Client: Which surface of the target, an agglutinin C-terminal domain-containing protein, does this minibinder cover?

Target sequence: MNHLNFFINNFIKKDKKQRYHFLINGKWPKFANNIKHLDKHLNHHCVRIDNNAFEKFTQIIKHYTIKSGYYYDAYTNGMEISTHCLNNIHNDSLLICPDNNIAFYFHHDNWIWFCQIKP

Starting binder: MTPKEQILELVNEVRKANGEPSIPGYKKVMVLFDTDTGKYHLQVTLPSGEVKIFENISKEIADRILELLKELQ

In silico complex, binder last:
Amino acid sequence: MNHLNFFINNFIKKDKKQRYHFLINGKWPKFANNIKHLDKHLNHHCVRIDNNAFEKFTQIIKHYTIKSGYYYDAYTNGMEISTHCLNNIHNDSLLICPDNNIAFYFHHDNWIWFCQIKP
Amino acid sequence: MTPKEQILELVNEVRKANGEPSIPGYKKVMVLFDTDTGKYHLQVTLPSGEVKIFENISKEIADRILELLKELQ
Repeated sequence: MNHLNFFINNFIKKDKKQRYHFLINGKWPKFANNIKHLDKHLNHHCVRIDNNAFEKFTQIIKHYTIKSGYYYDAYTNGMEISTHCLNNIHNDSLLICPDNNIAFYFHHDNWIWFCQIKP
Repeated sequence: MTPKEQILELVNEVRKANGEPSIPGYKKVMVLFDTDTGKYHLQVTLPSGEVKIFENISKEIADRILELLKELQ
């Protein structure tokens, strides 16, 4: 299952969805090169965490009991990884947790965007 | 020995096992546990910004790096 479709459909601005669907249907380097620009295209479901971002991220992981997610960066195309190993996330990467309706965007300015569709 | 120096030793063990020369330092390391395969992978960011990926490293090395990274947090 390509979980990038879930991410684009729920968290990307309406006027940018077609472009991102095009990018994920191409070769992986095209989408991967665009992860660094995602902050400009996230919709209202996404909130930027600036202060103590990694600590707050781990609190969210614990609160929702998130055990795994699908990880995307310039070198990794959707590997399902365990959350117990998350300690030094690569910048400009995504962790998509579709079972929880949650995604995280790890920005190169050390912001973490928390994206959530509330039930 | 500091946790960062211990991590560098472990990184250089992984590099040696993969035919790579030792390095004097690193910018960042990341351990991944792939739930589909049950394998650990190591990503090392060099001071240059280049990222080197070592797939299927031993669980012992992965666990030790993870423990040391927690000490650095």

Consultant: It covers the strands, short helix and loops from target Tyr71 to His90. The binder's first strand supplies many of the contacts, pairing backbone to backbone with target Ser82. Every structure and outcome here is computed, and none is measured. Each variant is compared with the incumbent, the best design so far, and only improvements carry forward.

Client: Does binding go down with V31Y?

Consultant: Yes, predicted binding goes down. Binder Val31, in the first strand, only grazes target Cys85. Tyrosine yields no reliable pose, perhaps because its ring is too bulky.

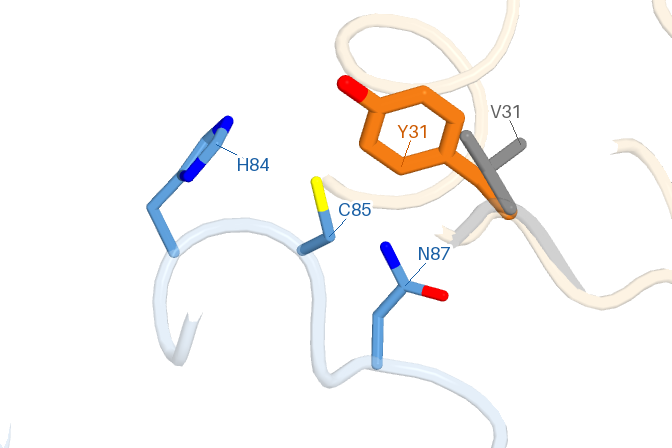
V31Y overlaid on the incumbent's pose, with the old side chain gray, the new orange, and target His84, Cys85 and Asn87 blue. The close-ups each come from a single predicted structure, whose polar contacts are dashed; the description keeps to bonds found in a majority of the models.

Client: Does V31M+Q73S lose or gain affinity?

Consultant: Neither, as modelled. Methionine still grazes target Cys85. Serine at the binder's end drops a hydrogen bond to target Asn87's backbone, which seems dispensable.

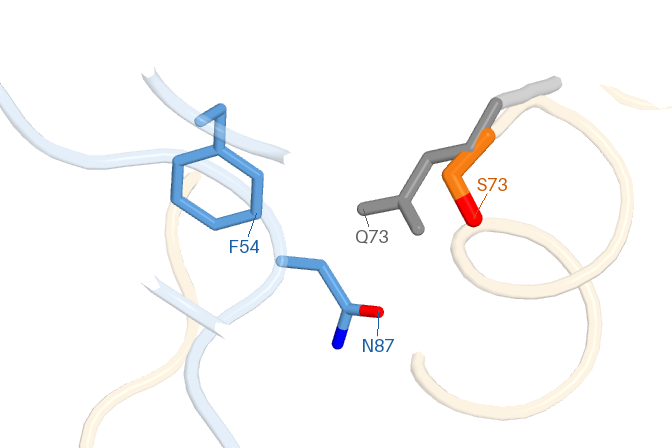
Q73S with target Phe54 and Asn87.

Client: Is K28R+L32R a help or a hindrance?

Consultant: A predicted hindrance. In the incumbent's first strand, Lys28 hydrogen-bonds to target Ile89's backbone and Leu32 rests against target Ile81. No dependable pose emerges, and neither arginine can be blamed separately.

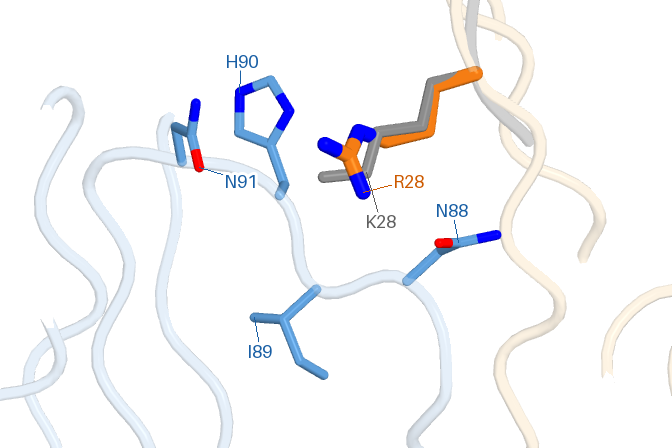
K28R overlaid on the incumbent's pose, near target Asn88, Ile89 and His90.

Client: Does binding fall after P47L+K52R?

Consultant: No, it is predicted to stay level. These loop and third-strand positions make no lasting target contact before or after.

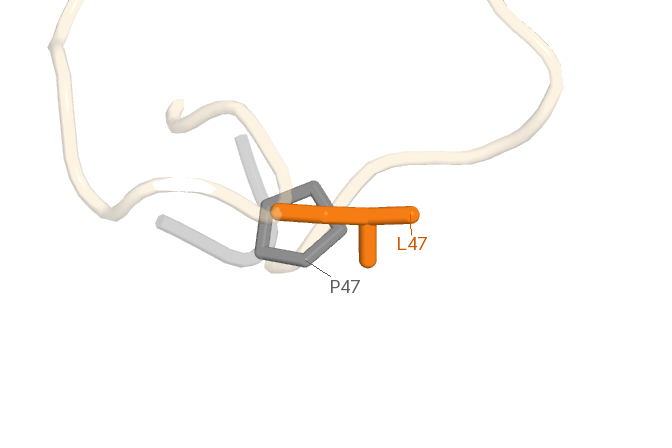
P47L, with no target residue close enough to show.

Client: Does M30Y+F33Y gain or lose affinity?

Consultant: It loses predicted affinity. On the first strand, binder Met30 nestles among target Tyr71, Asn88, Ile89 and His90, while binder Phe33 lies against target Ser82 and His84. The tyrosines give no trustworthy pose, so one or both may fit poorly.

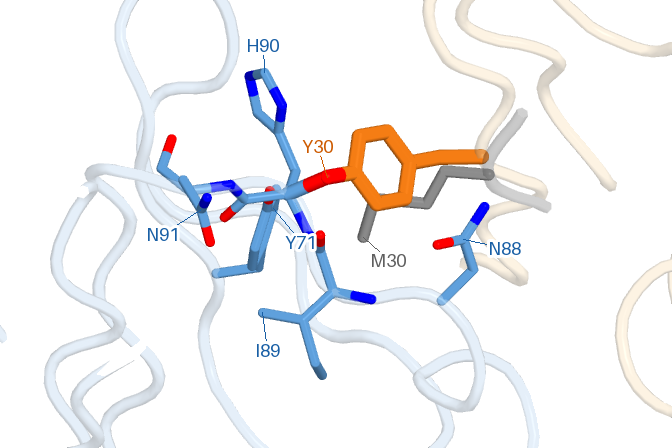
M30Y with target Tyr71, Asn88, Ile89 and His90.

Client: What is your verdict on L66T+L69Q?

Consultant: Neither help nor hindrance, by prediction. In the binder's second helix, Thr66 keeps leucine's contact with target Cys85, while Gln69 only brushes target Asn87 and Asn88. Neither leucine seems essential here.

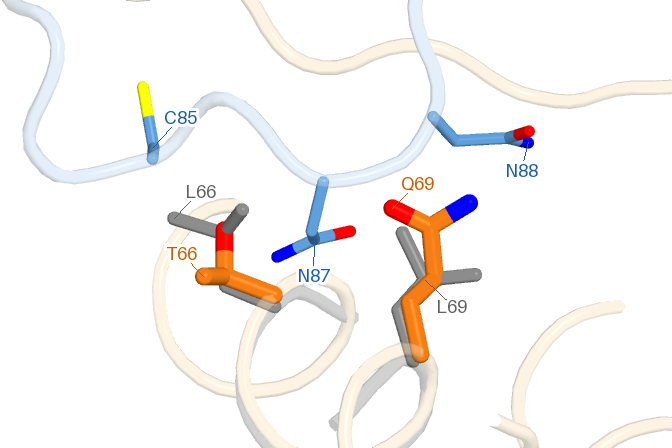
L66T+L69Q with target Cys85, Asn87 and Asn88.

Client: Does V31L+F33H lower binding?

Consultant: No, predicted binding rises greatly, making this the incumbent. Binder His33 keeps the backbone pairing with target Ser82, adds another hydrogen bond to it, and contacts target His84 and Cys85. Binder Leu31 still only grazes that cysteine. A polar ring plausibly suits the serine, but neither substitution is isolated.

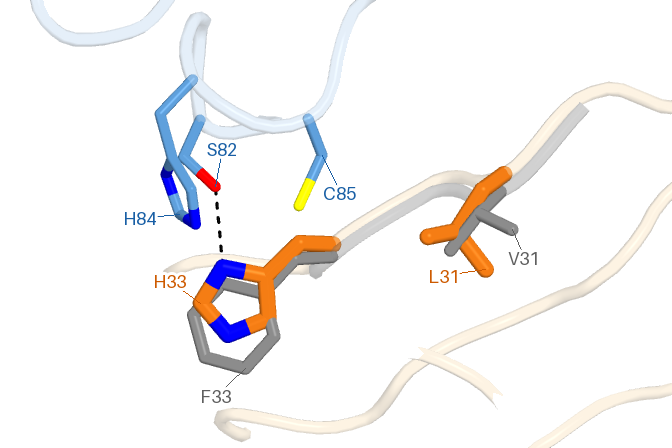
V31L+F33H with target Ser82, His84 and Cys85.

Client: Is affinity gained or lost with V51L+I53L?

Consultant: Much of it is predicted to be lost. Binder Val51 and Ile53, on the third strand, both lean on target Tyr75, and with two leucines no reliable pose appears. Side chains that branch next to the backbone favor strands, so the originals may hold this edge in better shape.

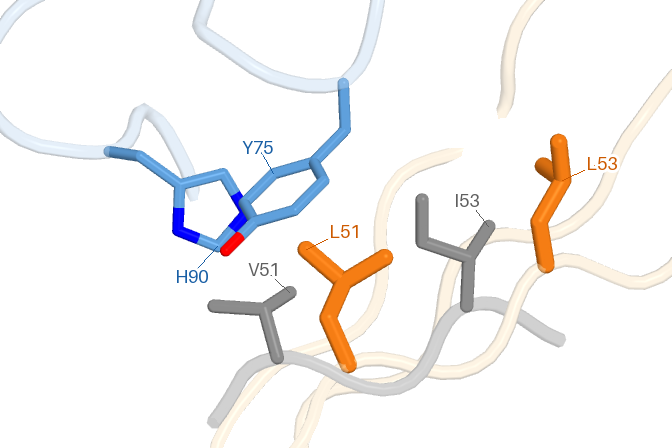
V51L+I53L with target Tyr75 and His90.

Client: Does K28Q help or hinder?

Consultant: It hinders badly, as modelled. Glutamine hydrogen-bonds to the backbone of target Asn88 instead of Ile89, and binder Met30 loses target Ile89 and His90. Lysine's reach and charged tip may anchor the binder to this target loop.

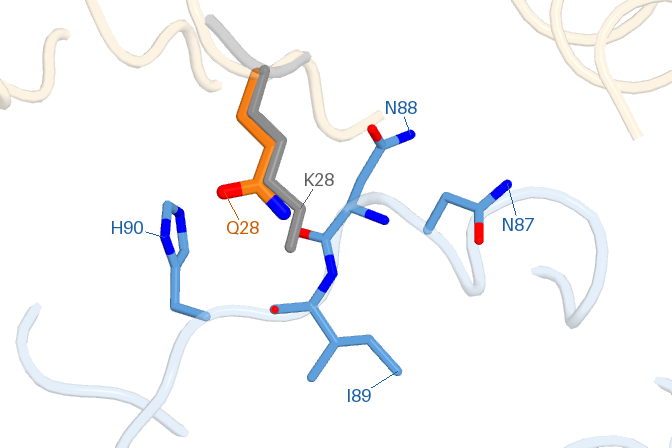
K28Q in the variant's pose, with target Asn88, Ile89 and His90.

Client: Does binding weaken after L66E?

Consultant: No, it strengthens greatly in the prediction, and L66E joins the incumbent. Glutamate trades packing against target Cys85 for a hydrogen bond to target Ser82, and the binder shifts. Its His33 now pairs with target Glu80, and its Leu32 moves onto target Thr76 and Met79. Glutamate probably reaches a polar partner that the shorter threonine cannot.

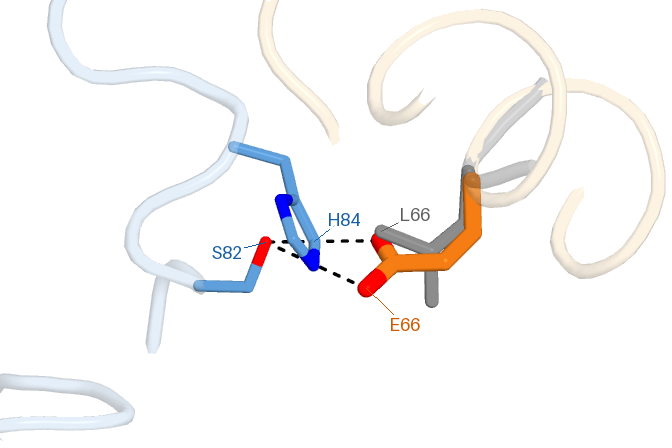
L66E in the variant's pose, with target Ser82 and His84.

Client: Does L32I+T45S gain or lose affinity?

Consultant: It loses heavily, as computed. Binder residue 32 leaves target Thr76 and Met79 for Ile81, and the binder's second-strand residue 45 loses its hydrogen bond to target His90. The backbone pairing slips back to target Ser82. Either substitution could be responsible.

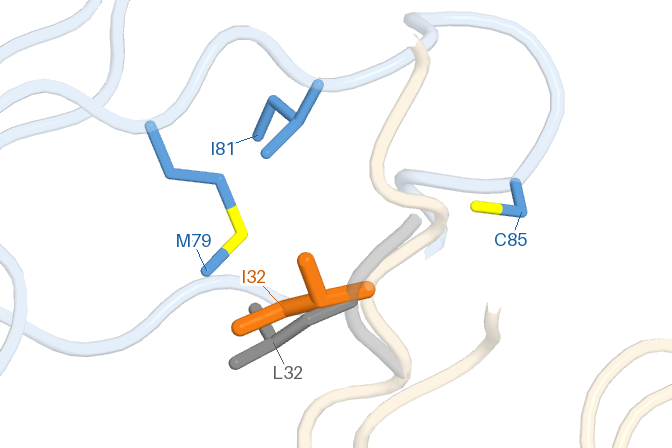
L32I in the variant's pose, with target Met79, Ile81 and Cys85.

Client: How would you judge K28S+D34F?

Consultant: A predicted hindrance. Binder Phe34, on the first strand, keeps aspartate's contact with target Met79 and adds Ile81, but binder Ser28 loses the bond to target Ile89, and the pose shifts. Serine may be too short, though the phenylalanine could also contribute.

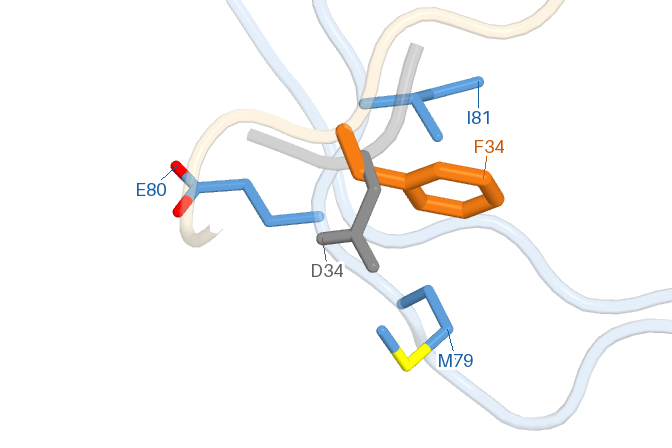
D34F in the variant's pose, with target Met79, Glu80 and Ile81.

Client: Does binding drop with L32I+V51I?

Consultant: Yes, predicted binding drops steeply. In the incumbent, binder Leu32 meets target Thr76 and Met79, and binder Val51 meets target Tyr75. The variant finds no convincing pose. Both variants with Ile32 fare badly, which casts suspicion on its shape, but each carries a second substitution.

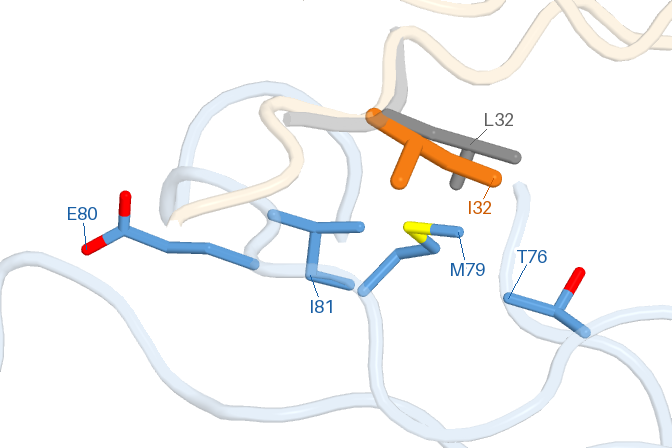
L32I overlaid on the incumbent's pose, with target Thr76, Met79, Glu80 and Ile81.

Client: Which way does affinity move with K28L+H41Y?

Consultant: It is expected to fall sharply. Binder Leu28 lies against target Asn88, Ile89 and His90 but cannot make lysine's hydrogen bond. On the binder's second strand, Tyr41 keeps histidine's contact with target Met79, while Gln43 and Thr45 lose their bonds to target His90. The missing polar contacts are a likely cause, though the substitutions cannot be separated.

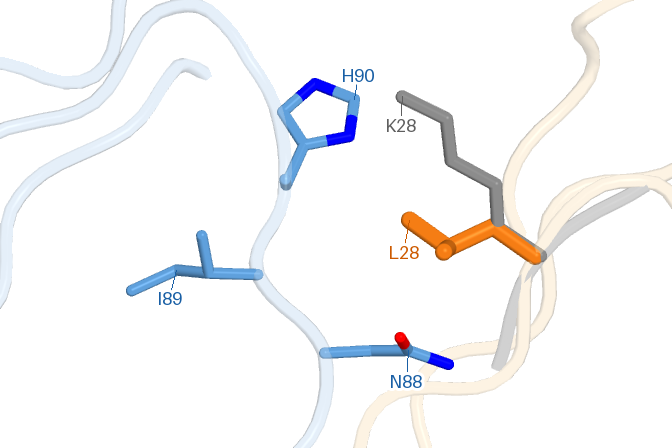
K28L in the variant's pose, with target Asn88, Ile89 and His90.

Client: Is M30S a help, a hindrance or neither?

Consultant: A major predicted hindrance. Binder Met30 sits among target Tyr71, Ile81, Cys85, Asn88 and Ile89. Serine hydrogen-bonds to target His90 instead, and the backbone pairing returns to target Ser82. Those new bonds apparently cannot replace the packing of a long, flexible, nonpolar side chain.

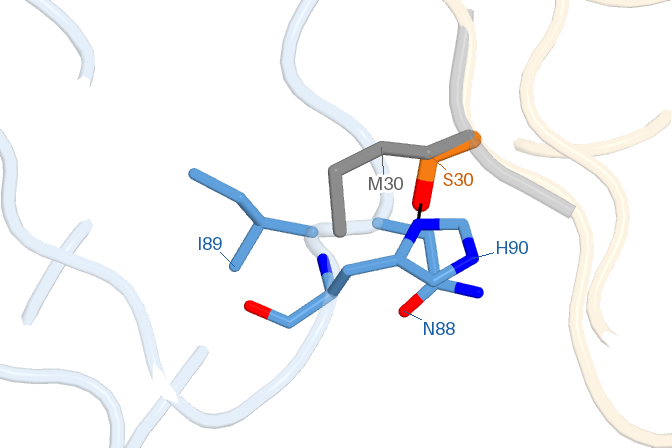
M30S in the variant's pose, with target Asn88, Ile89 and His90.

Client: Does binding go down after L31V+K70G?

Consultant: No, predicted binding goes up, and this becomes the incumbent. Binder residue 31, back to valine, still only skims target Glu80, Ile81 and Cys85. In the binder's second helix, Gly70 gives up most of lysine's contact with target His84, and binder Gln73 loses a hydrogen bond to that histidine. The contacts do not explain the gain.

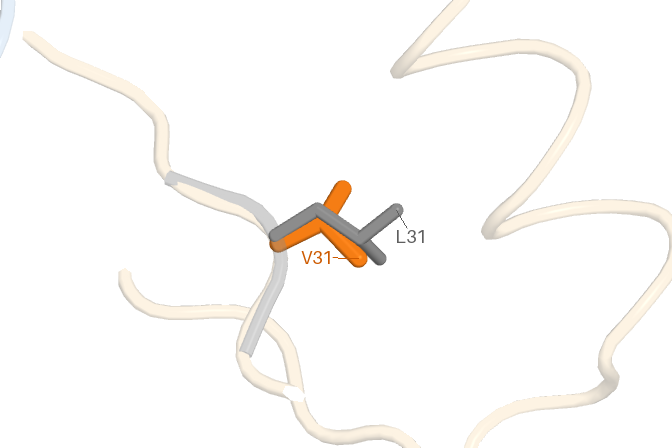
L31V, with no target residue close enough to show.

Client: Does V31I+L32F lose or gain affinity?

Consultant: It loses a great deal in the prediction. Binder Ile31 makes the same faint contacts as valine. Binder Phe32 adds target Tyr71 and Ile81 to Thr76 and Met79, but hydrogen bonds vanish between binder Lys28 and target Ile89, and between binder Gln43 and target Asp73. The larger ring may gain packing at its neighbors' expense, though it is not tried alone.

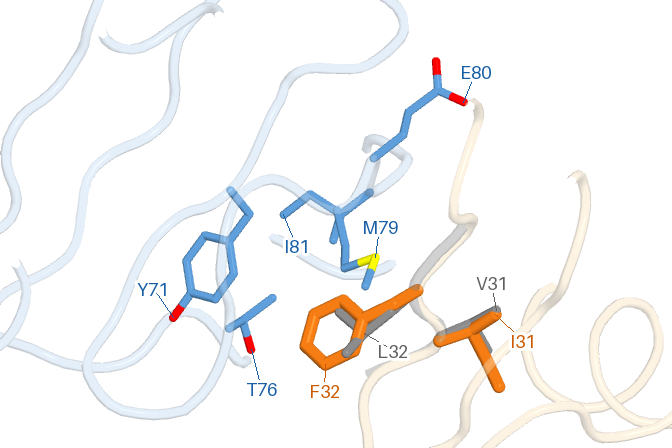
V31I+L32F with target Tyr71, Thr76, Met79, Glu80 and Ile81.

Client: What is your verdict on Q43R?

Consultant: Neither help nor hindrance, as computed, so the incumbent stays. Binder Gln43 hydrogen-bonds to target Asp73, Thr76 and His90. Arginine keeps the latter two bonds, forms a salt bridge with Asp73 and touches target Tyr75. The cost of pulling those charges out of water may cancel the benefit.

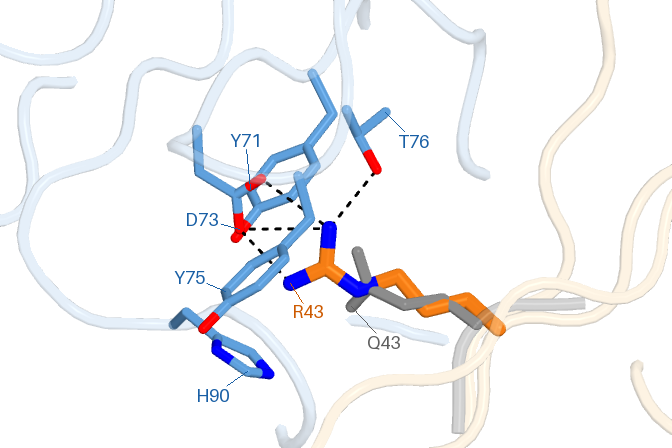
Q43R with target Asp73, Tyr75, Thr76 and His90.

Client: Which design is best overall?

Consultant: The one carrying F33H+L66E+K70G, with its original Val31 restored. It is predicted to bind far better than the start, through a confidently modelled interface.

Final binder: MTPKEQILELVNEVRKANGEPSIPGYKKVMVLHDTDTGKYHLQVTLPSGEVKIFENISKEIADRIEELLGELQ

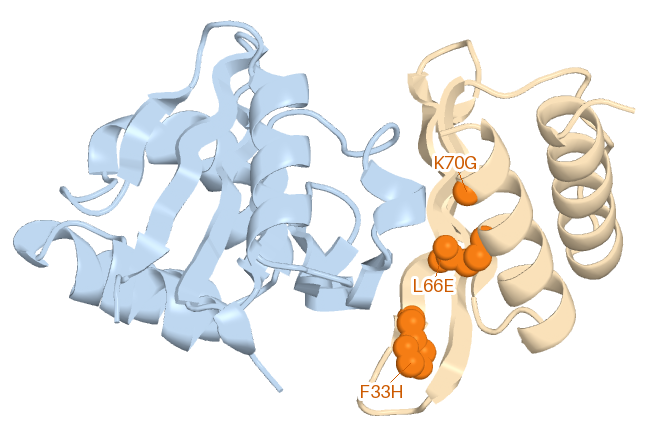
The final complex, with the target pale blue, the binder pale orange, and the positions of F33H+L66E+K70G as orange spheres.

Client: What does this target want from a binder?

Consultant: The predictions favor a first strand that pairs with target Glu80 through binder His33. Along it, they prefer lysine at 28 to reach target Ile89's backbone, flexible methionine at 30 against target Tyr71, Cys85 and Asn88, and leucine at 32 on target Thr76 and Met79. Around that strand they favor polar partners: binder Glu66 for target Ser82, glutamine or arginine at 43 for target Asp73, and binder Thr45 for target His90. Binder Val51 and Ile53 cover target Tyr75.

They disfavor replacing binder Lys28, shrinking Met30, putting aromatic rings at positions 30 to 32, or changing both 51 and 53 to leucine. The evidence is clearest for Lys28, Met30 and Glu66, where single substitutions have large predicted effects; most other preferences rest on paired changes.